Biochemist: How does a binder grip a surface where acidic and basic side chains crowd together beside exposed hydrophobic ones? The target is a Flavobacterium intein, possibly one domain of it.

Target: MKIQSKLFLAISFLLITTFSFSQEKFENEKLALVNDIFHNTTRENIVSYMENKHFDTDKVEKTEYLKSGVEIEEELVFSFYLENEGELEKIEILYGKNKKIVEVTYDFYGAANTSLIEKELKDKKYKSKIDNFEILGSTVTHYIWRKSRNKNSFRTYFSNSNNTGELTYGIIE

Starting minibinder: MRLDIFEVLEIKPRSGGRVDLKVRDEDGDRKSYRLDNPQFTLIEPVDDNTVLVLLRFEIDGEEQAAEAYLRLQ

Folding the sequences together gives this model.
């Protein structure tokens, strides 16, 4: 049990590490979409990908992204719009260095959609943490959803005044 | 450096006190900035849906301030 035992251990280790990088599957369409965009699209194919998802690709907004006094030439924000049942939905993709996706944000309508997203995250053993932001005397509450061993996190937010939800997926800075 | 911020189009809080702003500068161009712990102070109402604010933030350890229009959603 010499060379074949070492080969078996090496193959087993490779299988374990490969399996650890498998993309998680989601039943909720919005969760599945942001996850798929983040893991399975490139800067070069994103317009074609979003067109196949029925987003408007005639009016792709591209905005230079500058963080905190540092101009980062390769960080760009692409915004794609979809009209869904009379309401305008938006997907926003932040590209960072080397044209890699940093975050994907999906803006959508309704408390019910937000609740369904959060329910699936709970069912899949994500733990939430409250992250509050104060602006002009008002508190904006975000939930950060983390699952141990995952590099990426989800963030959810619901605006009562606008009846809008926001789902973000990406690497926390 | 000084950021050119005429109008704040979107505010997206991120983790750790960071905030992403989508803005329009004085030339009408859209820009996106990620600011650390920005502070918003009401200067005055402009109309039912817009206020004028003083936006304070730090760049490279130096505090900056900009007056900008903020559309309430």
């Amino acid at each position: 049990m010499k060379i074949q035992s070492k080969l078996f251990l090496a193959i087993s280790f490779l299988l374990i590490t490969t399996f650890s990088f498998s993309q998680e599957k989601f039943e909720n369409e919005k969760l599945a979409l942001v996850n798929d965009i983040f893991h399975n699209t490139t800067r070069e194919n994103i317009v074609s990908y979003m067109e196949n998802k029925h987003f408007d690709t005639d009016k792709v907004e591209k905005t230079e992204y500058l963080k905190s006094g540092v101009e980062i030439e390769e960080e760009l924000v692409f915004s794609f719009y979809l009209e869904n049942e009379g309401e305008l939905e938006k997907i926003e993709i932040l590209y960072g260095k080397n044209k890699k996706i940093v975050e994907v944000t999906y803006d959508f309508y309704g408390a019910a959609n937000t609740s369904l997203i959060e329910k699936e995250l709970k069912d899949k053993k994500y733990k939430s943490k409250i992250d509050n932001f104060e602006i002009l005397g008002s508190t904006v509450t975000h939930y950060i959803w983390r699952k141990s061993r995952n590099k990426n996190s989800f963030r959810t937010y619901f605006s009562n005044s606008n009846n809008t939800g926001e789902l973000t997926y990406g690497i926390i800075e | 450096m000084r950021l050119d911020i005429f109008e704040v189009l979107e505010i997206k809080p991120r983790s750790g006190g960071r905030v992403d702003l989508k803005v329009r500068d004085e030339d009408g161009d859209r820009k996106s900035y990620r600011l650390d712990n920005p502070q918003f102070t009401l200067i005055e109402p402009v109309d039912d849906n817009t206020v004028l604010v003083l936006l304070r933030f730090e760049i490279d350890g130096e505090e900056q301030a900009a007056e900008a229009y903020l559309r309430l959603q």

Structural biologist: Every structure and outcome here is a computed prediction rather than a measurement. Changes are in the binder, and the partners I name are the target's.

Biochemist: What about p.Tyr33His with p.Ile59Gln?

Structural biologist: Tyr33 rests on target Leu66, and Ile59 on Ser68. The pair is predicted to be harmless but no better, so the start remains the running best. Both contacts survive, and Gln59 hydrogen-bonds to Ser68's backbone without apparent benefit.

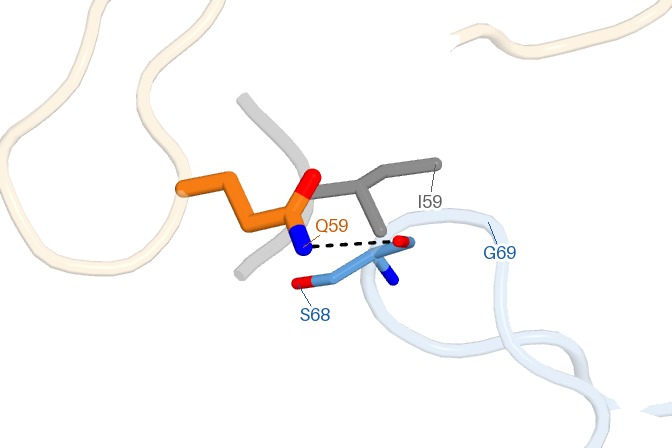
The p.Ile59Gln change, old side chain gray and new orange, beside target Ser68 and Gly69 in blue. Each close-up shows one of several predicted models, with close polar atoms joined by dashes; the text goes by what most predictions agree on, which may be fewer bonds.

Biochemist: And p.Lys31Arg with p.Ile59Asn?

Structural biologist: Lys31 grazes target Glu64, while Ile59 meets Ser68. The ranking hardly moves, and neither is kept. Arg31 has no stable partner; Asn59 bonds to Gly69's backbone, perhaps merely replacing water.

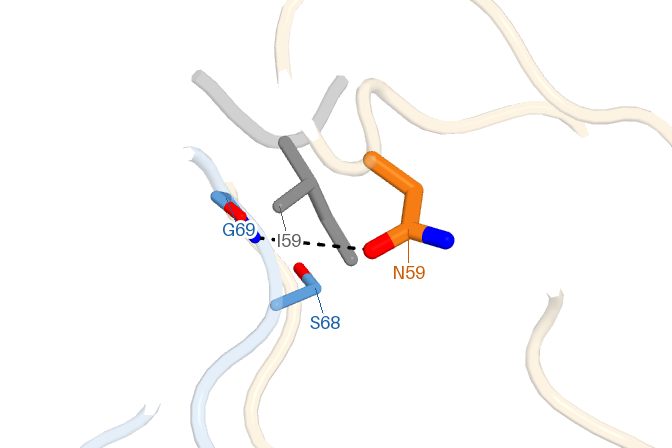
Binder p.Ile59Asn beside target Ser68 and Gly69.

Biochemist: How about p.Ser32Ala with p.Arg71Gln?

Structural biologist: Ser32, in strand 3, pairs its backbone with target Glu64 and Leu66 and touches Tyr65; Arg71 lacks a steady partner. This ranks far better and becomes the running best. Ala32 keeps those contacts, Gln71 brushes Asn162, and binder Pro13 and Ser15 gain packing. Alanine may suit Tyr65's ring, but either change could be responsible.

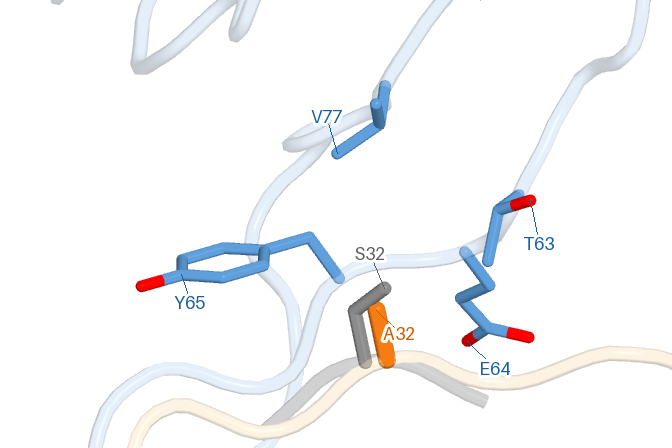
Binder p.Ser32Ala near target Glu64 and Tyr65.

Biochemist: What of p.Glu10Tyr with p.Lys22Arg?

Structural biologist: Glu10 forms a salt bridge with target Lys90, and Lys22 with Glu92. The trial ranks worse. Arg22 keeps its bridge, but uncharged Tyr10 cannot, a plausible cost.

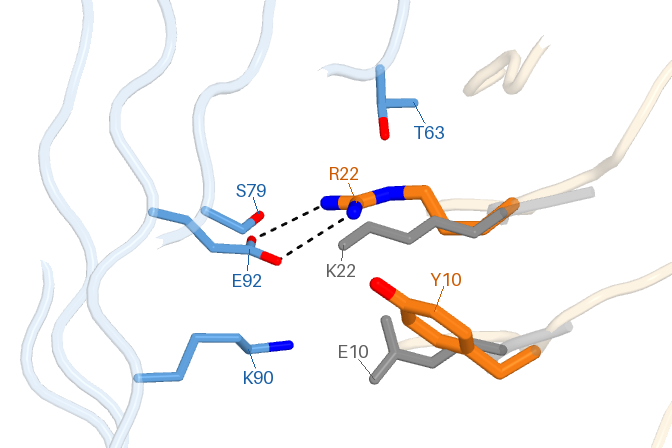
Binder p.Glu10Tyr and p.Lys22Arg near target Lys90 and Glu92.

Biochemist: And p.Arg34Gln with p.Leu42Tyr?

Structural biologist: Arg34 contacts target Tyr65 and bridges to Glu103; Leu42 skims Leu136. These are predicted to be harmless, and are not kept. Gln34 bonds to Tyr65 and meets Lys67, while Tyr42 stays peripheral. Binder Arg14 takes over Glu103, possibly compensating.

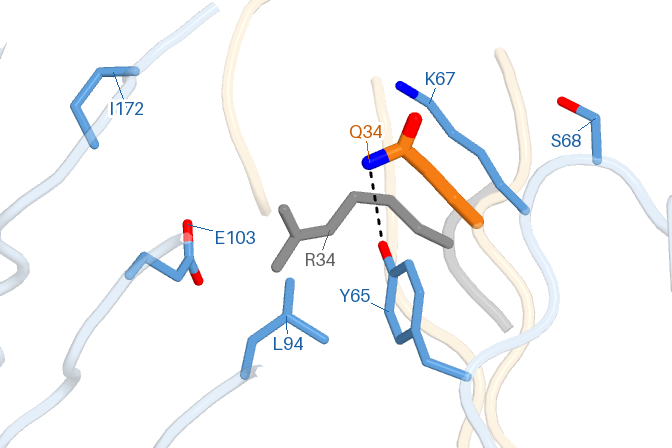
Binder p.Arg34Gln near target Tyr65, Lys67 and Glu103.

Biochemist: What do p.Leu42Pro and p.Leu70Tyr do?

Structural biologist: Both leucines scarcely reach target Leu136, and Leu70 also grazes Ile135. The pair is predicted to be helpful and is carried forward. Pro42 now sits against Leu136, and Tyr70 against both, probably burying more hydrophobic surface.

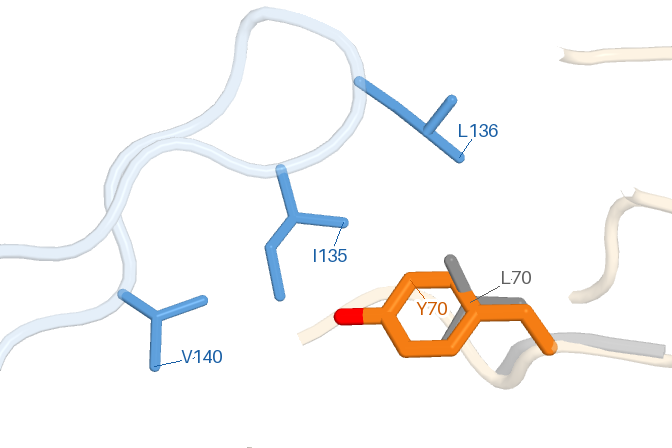
Binder p.Leu70Tyr near target Ile135, Leu136 and Val140.

Biochemist: Next, p.Tyr33Val, p.Arg34Asn and p.Asp60Ile?

Structural biologist: Tyr33 covers target Leu66, Arg34 engages Tyr65 and Glu103, and loop residue Asp60 brushes Ser68 and Val70. Together they rank worse. Asn34 gains hydrogen bonds but loses the salt bridge, Ile60 grazes Ile72, and Val33 hardly reaches Leu66. Lost aromatic packing may contribute.

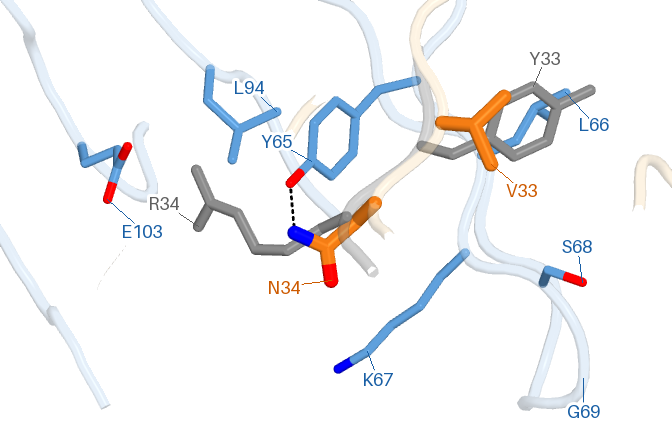
Binder p.Tyr33Val and p.Arg34Asn near target Tyr65, Leu66 and Glu103.

Biochemist: And p.Arg18Lys with p.Ala32Lys?

Structural biologist: Arg18 bridges to target Glu173, and Ala32 pairs with the target's strand. This ranks about level, so the running best stands. Lys18 loses its bridge, while Lys32 keeps the pairing and gains one to Glu92, perhaps an even trade.

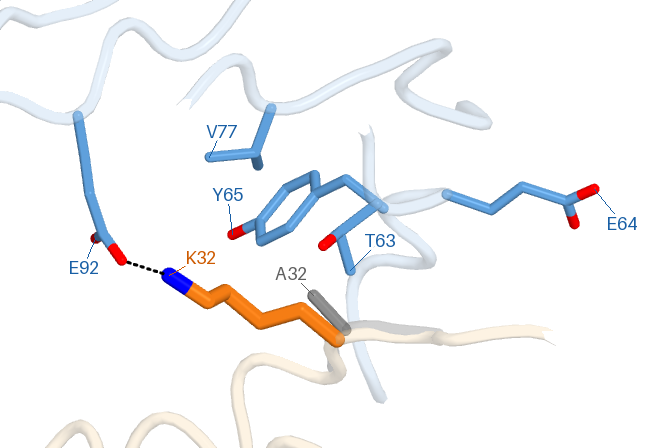
Binder p.Ala32Lys near target Tyr65 and Glu92.

Biochemist: What about p.Arg14Asp with p.Val19Pro?

Structural biologist: Arg14 bridges to target Glu92 and Glu166; Val19 lies against Phe133. The result ranks far worse. Asp14 finds Arg155 but sits near like-charged Glu103, and Pro19 loses Phe133. Proline, lacking a backbone NH, may also disturb strand 2.

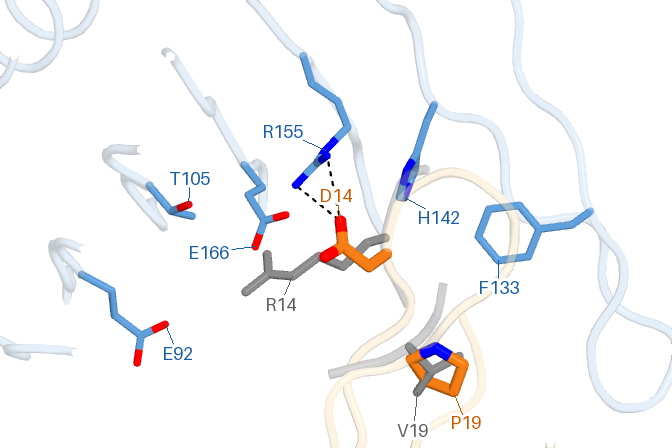
Binder p.Arg14Asp and p.Val19Pro near target Phe133, Arg155 and Glu166.

Biochemist: How about p.Arg18Leu with p.Lys22Arg?

Structural biologist: The originals pair with target Glu173 and Glu92, respectively. Replacing them is predicted to be harmful. Arg22 retains Glu92, while Leu18 only skims Phe133. Losing the Glu173 bridge is tolerated in the Lys18 trial, so the cause is unclear.

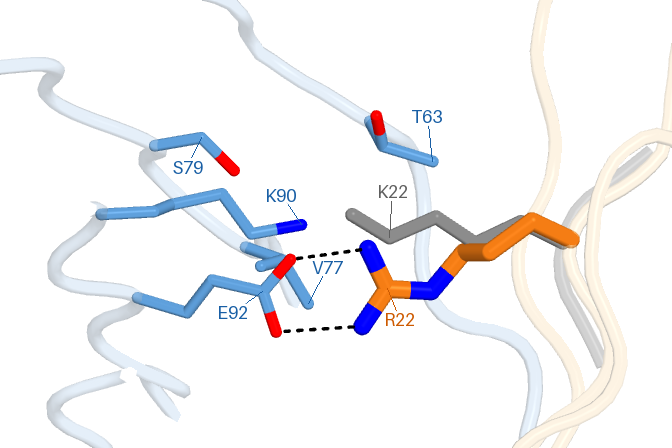
Binder p.Lys22Arg near target Lys90 and Glu92.

Biochemist: And p.Glu10Arg with p.Arg30Asp?

Structural biologist: Glu10 pairs with target Lys90. Arg30 bridges to Glu61 and bonds to Thr63 and Glu64's backbone. These reversals rank far worse. Arg10 gains Glu92 but faces positive Lys90, and Asp30 nearly loses contact, probably loosening the strand pairing.

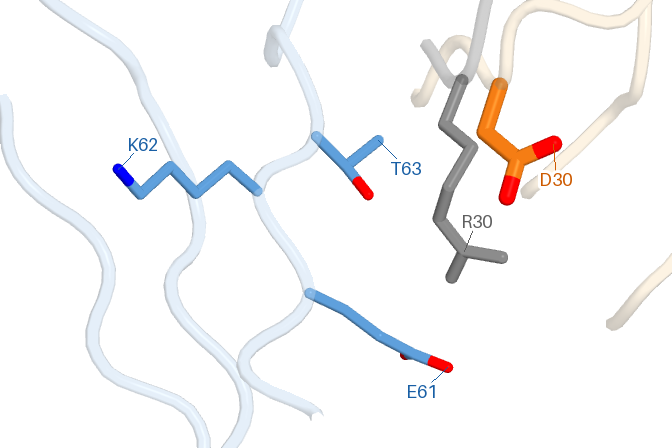
Binder p.Arg30Asp near target Glu61 and Thr63.

Biochemist: What of p.Arg30His with p.Asn37Ile?

Structural biologist: Arg30 holds that same network, and loop residue Asn37 grazes target Phe133. This ranks worse. Ile37 settles on Phe133 and Ile135, apparently too little to offset the bonds that shorter His30 gives up.

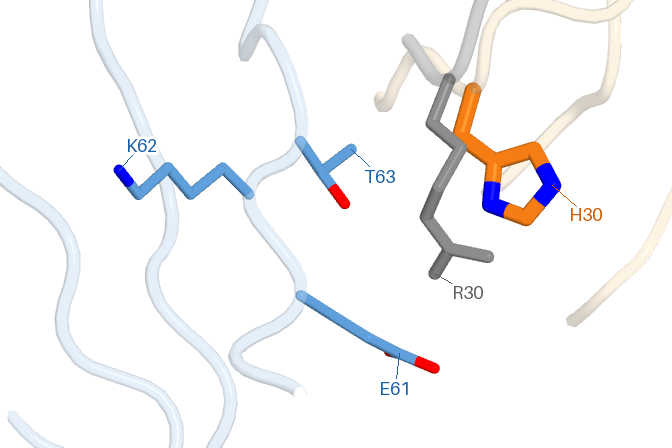
Binder p.Arg30His near target Glu61 and Thr63.

Biochemist: Then p.Lys31Val, p.Arg34Lys and p.Tyr70Trp?

Structural biologist: Lys31 touches target Glu64 and Leu66; Arg34, Tyr65 and Glu103; Tyr70, Ile135 and Leu136. The set is predicted to be harmful. Val31 loses Glu64, Lys34 swaps Glu103 for Glu75, and Trp70 keeps both partners. Altered strand 3 contacts may matter, though no change is isolated.

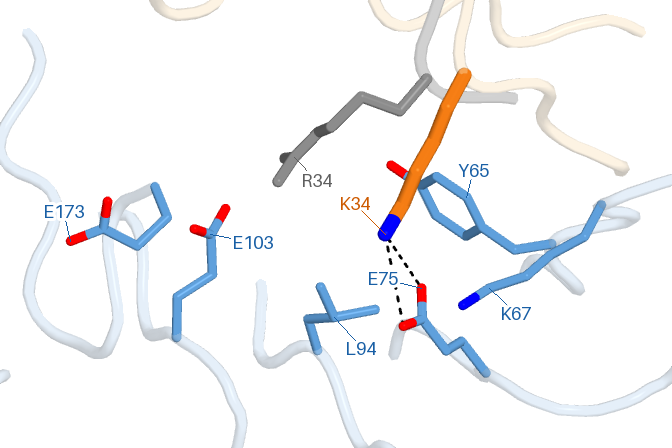
Binder p.Arg34Lys near target Tyr65, Glu75 and Glu103.

Biochemist: And p.Glu10Gln with p.Lys22Arg?

Structural biologist: Glu10 and Lys22 complement target Lys90 and Glu92. The pair ranks worse. Gln10 has no lasting contact, while Arg22 keeps its bridge. The missing negative charge is a likely cause, but every trial containing Arg22 ranks worse, so it remains suspect too.

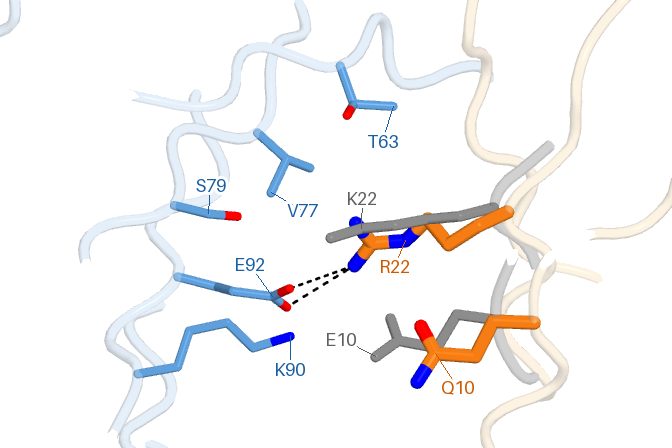
Binder p.Glu10Gln and p.Lys22Arg near target Lys90 and Glu92.

Biochemist: What about p.Pro38Phe with p.Gln71Ala?

Structural biologist: Pro38 lightly touches target Phe133, and Gln71 does the same with Asn162. This ranks far worse. The binder cannot be placed reliably, so contacts offer no explanation; the proline may help shape its loop.

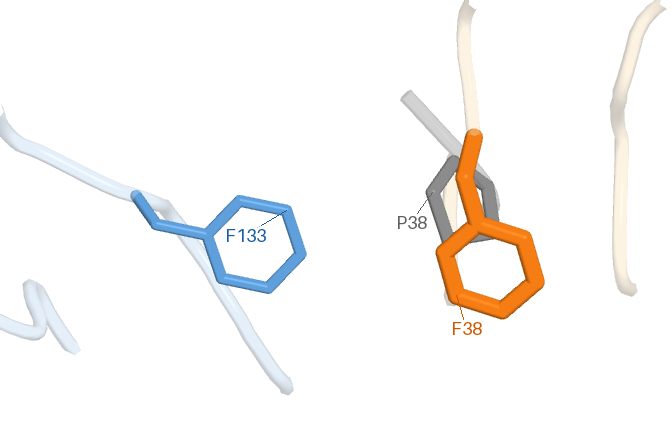
Binder p.Pro38Phe with target Phe133.

Biochemist: Next, p.Gly17Ile, p.Ile59Gln and p.Tyr70Phe?

Structural biologist: Gly17 skims target Phe133, Ile59 grazes Ser68 and Gly69, and Tyr70 covers Ile135 and Leu136. The combination is predicted to be very harmful. Phe70 keeps its packing and Gln59 meets Ser68, but Ile17 finds no partner. Binder Ser15 and Val19 lose their packing, suggesting that the loop between them shifts.

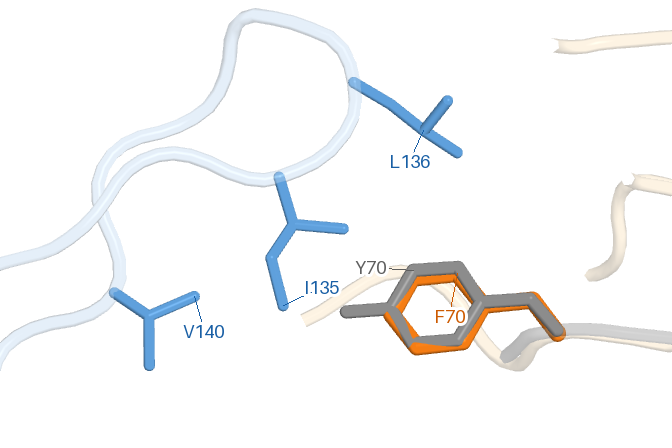
Binder p.Tyr70Phe near target Ile135 and Leu136.

Biochemist: And p.Ser15Pro, p.Gly17Lys and p.Arg18Lys?

Structural biologist: Ser15 rests on target Asp131 and His142, Gly17 skims Phe133, and Arg18 bridges to Glu173. This ranks better, and all three are kept. Pro15 retains both partners, Lys17 lies against Phe133, and Lys18 loses the bridge. Added packing and a turn stiffened by proline may outweigh that loss.

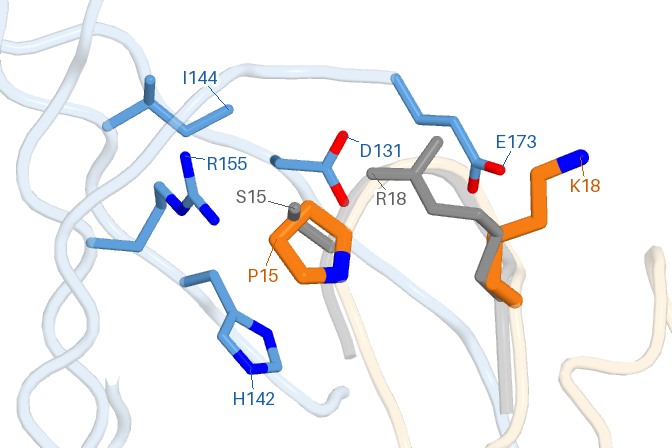
Binder p.Ser15Pro and p.Arg18Lys near target Asp131, His142 and Glu173.

Biochemist: Which design is best overall?

Structural biologist: That one, which ranks far better than the start and has a confidently predicted interface. It carries p.Ser15Pro, p.Gly17Lys, p.Arg18Lys, p.Ser32Ala, p.Leu42Pro, p.Leu70Tyr and p.Arg71Gln.

Its sequence: MRLDIFEVLEIKPRPGKKVDLKVRDEDGDRKAYRLDNPQFTPIEPVDDNTVLVLLRFEIDGEEQAAEAYYQLQ

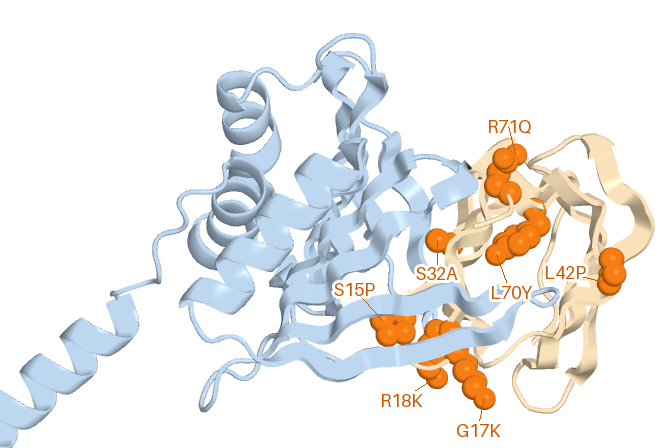
The final complex, target pale blue and binder pale orange, with side chains that differ from the start as orange spheres.

Biochemist: So what does this target want?

Structural biologist: The predictions favor a binder strand, positions 30 to 34, paired with target Glu64 and Leu66. Long, positive Arg30 reaches Glu61 and Thr63, Ala32 meets Tyr65, and aromatic Tyr33 covers Leu66. The charged patch suits an acid at binder position 10 for Lys90, and bases at 12, 14 and 22 for Asp107, Glu166 and Glu92.

They also favor nonpolar cover: binder Pro13, Phe40, Pro42 and Tyr70 around target Ile135 and Leu136, Pro15 on His142, and Val19 and Lys17's long side chain on Phe133.

They disfavor charge reversals at binder positions 10, 14 and 30, proline at 19, arginine at 22, and bulky hydrophobic residues at loop positions 17 and 38. Because the changes come in groups, each single-position preference remains an inference.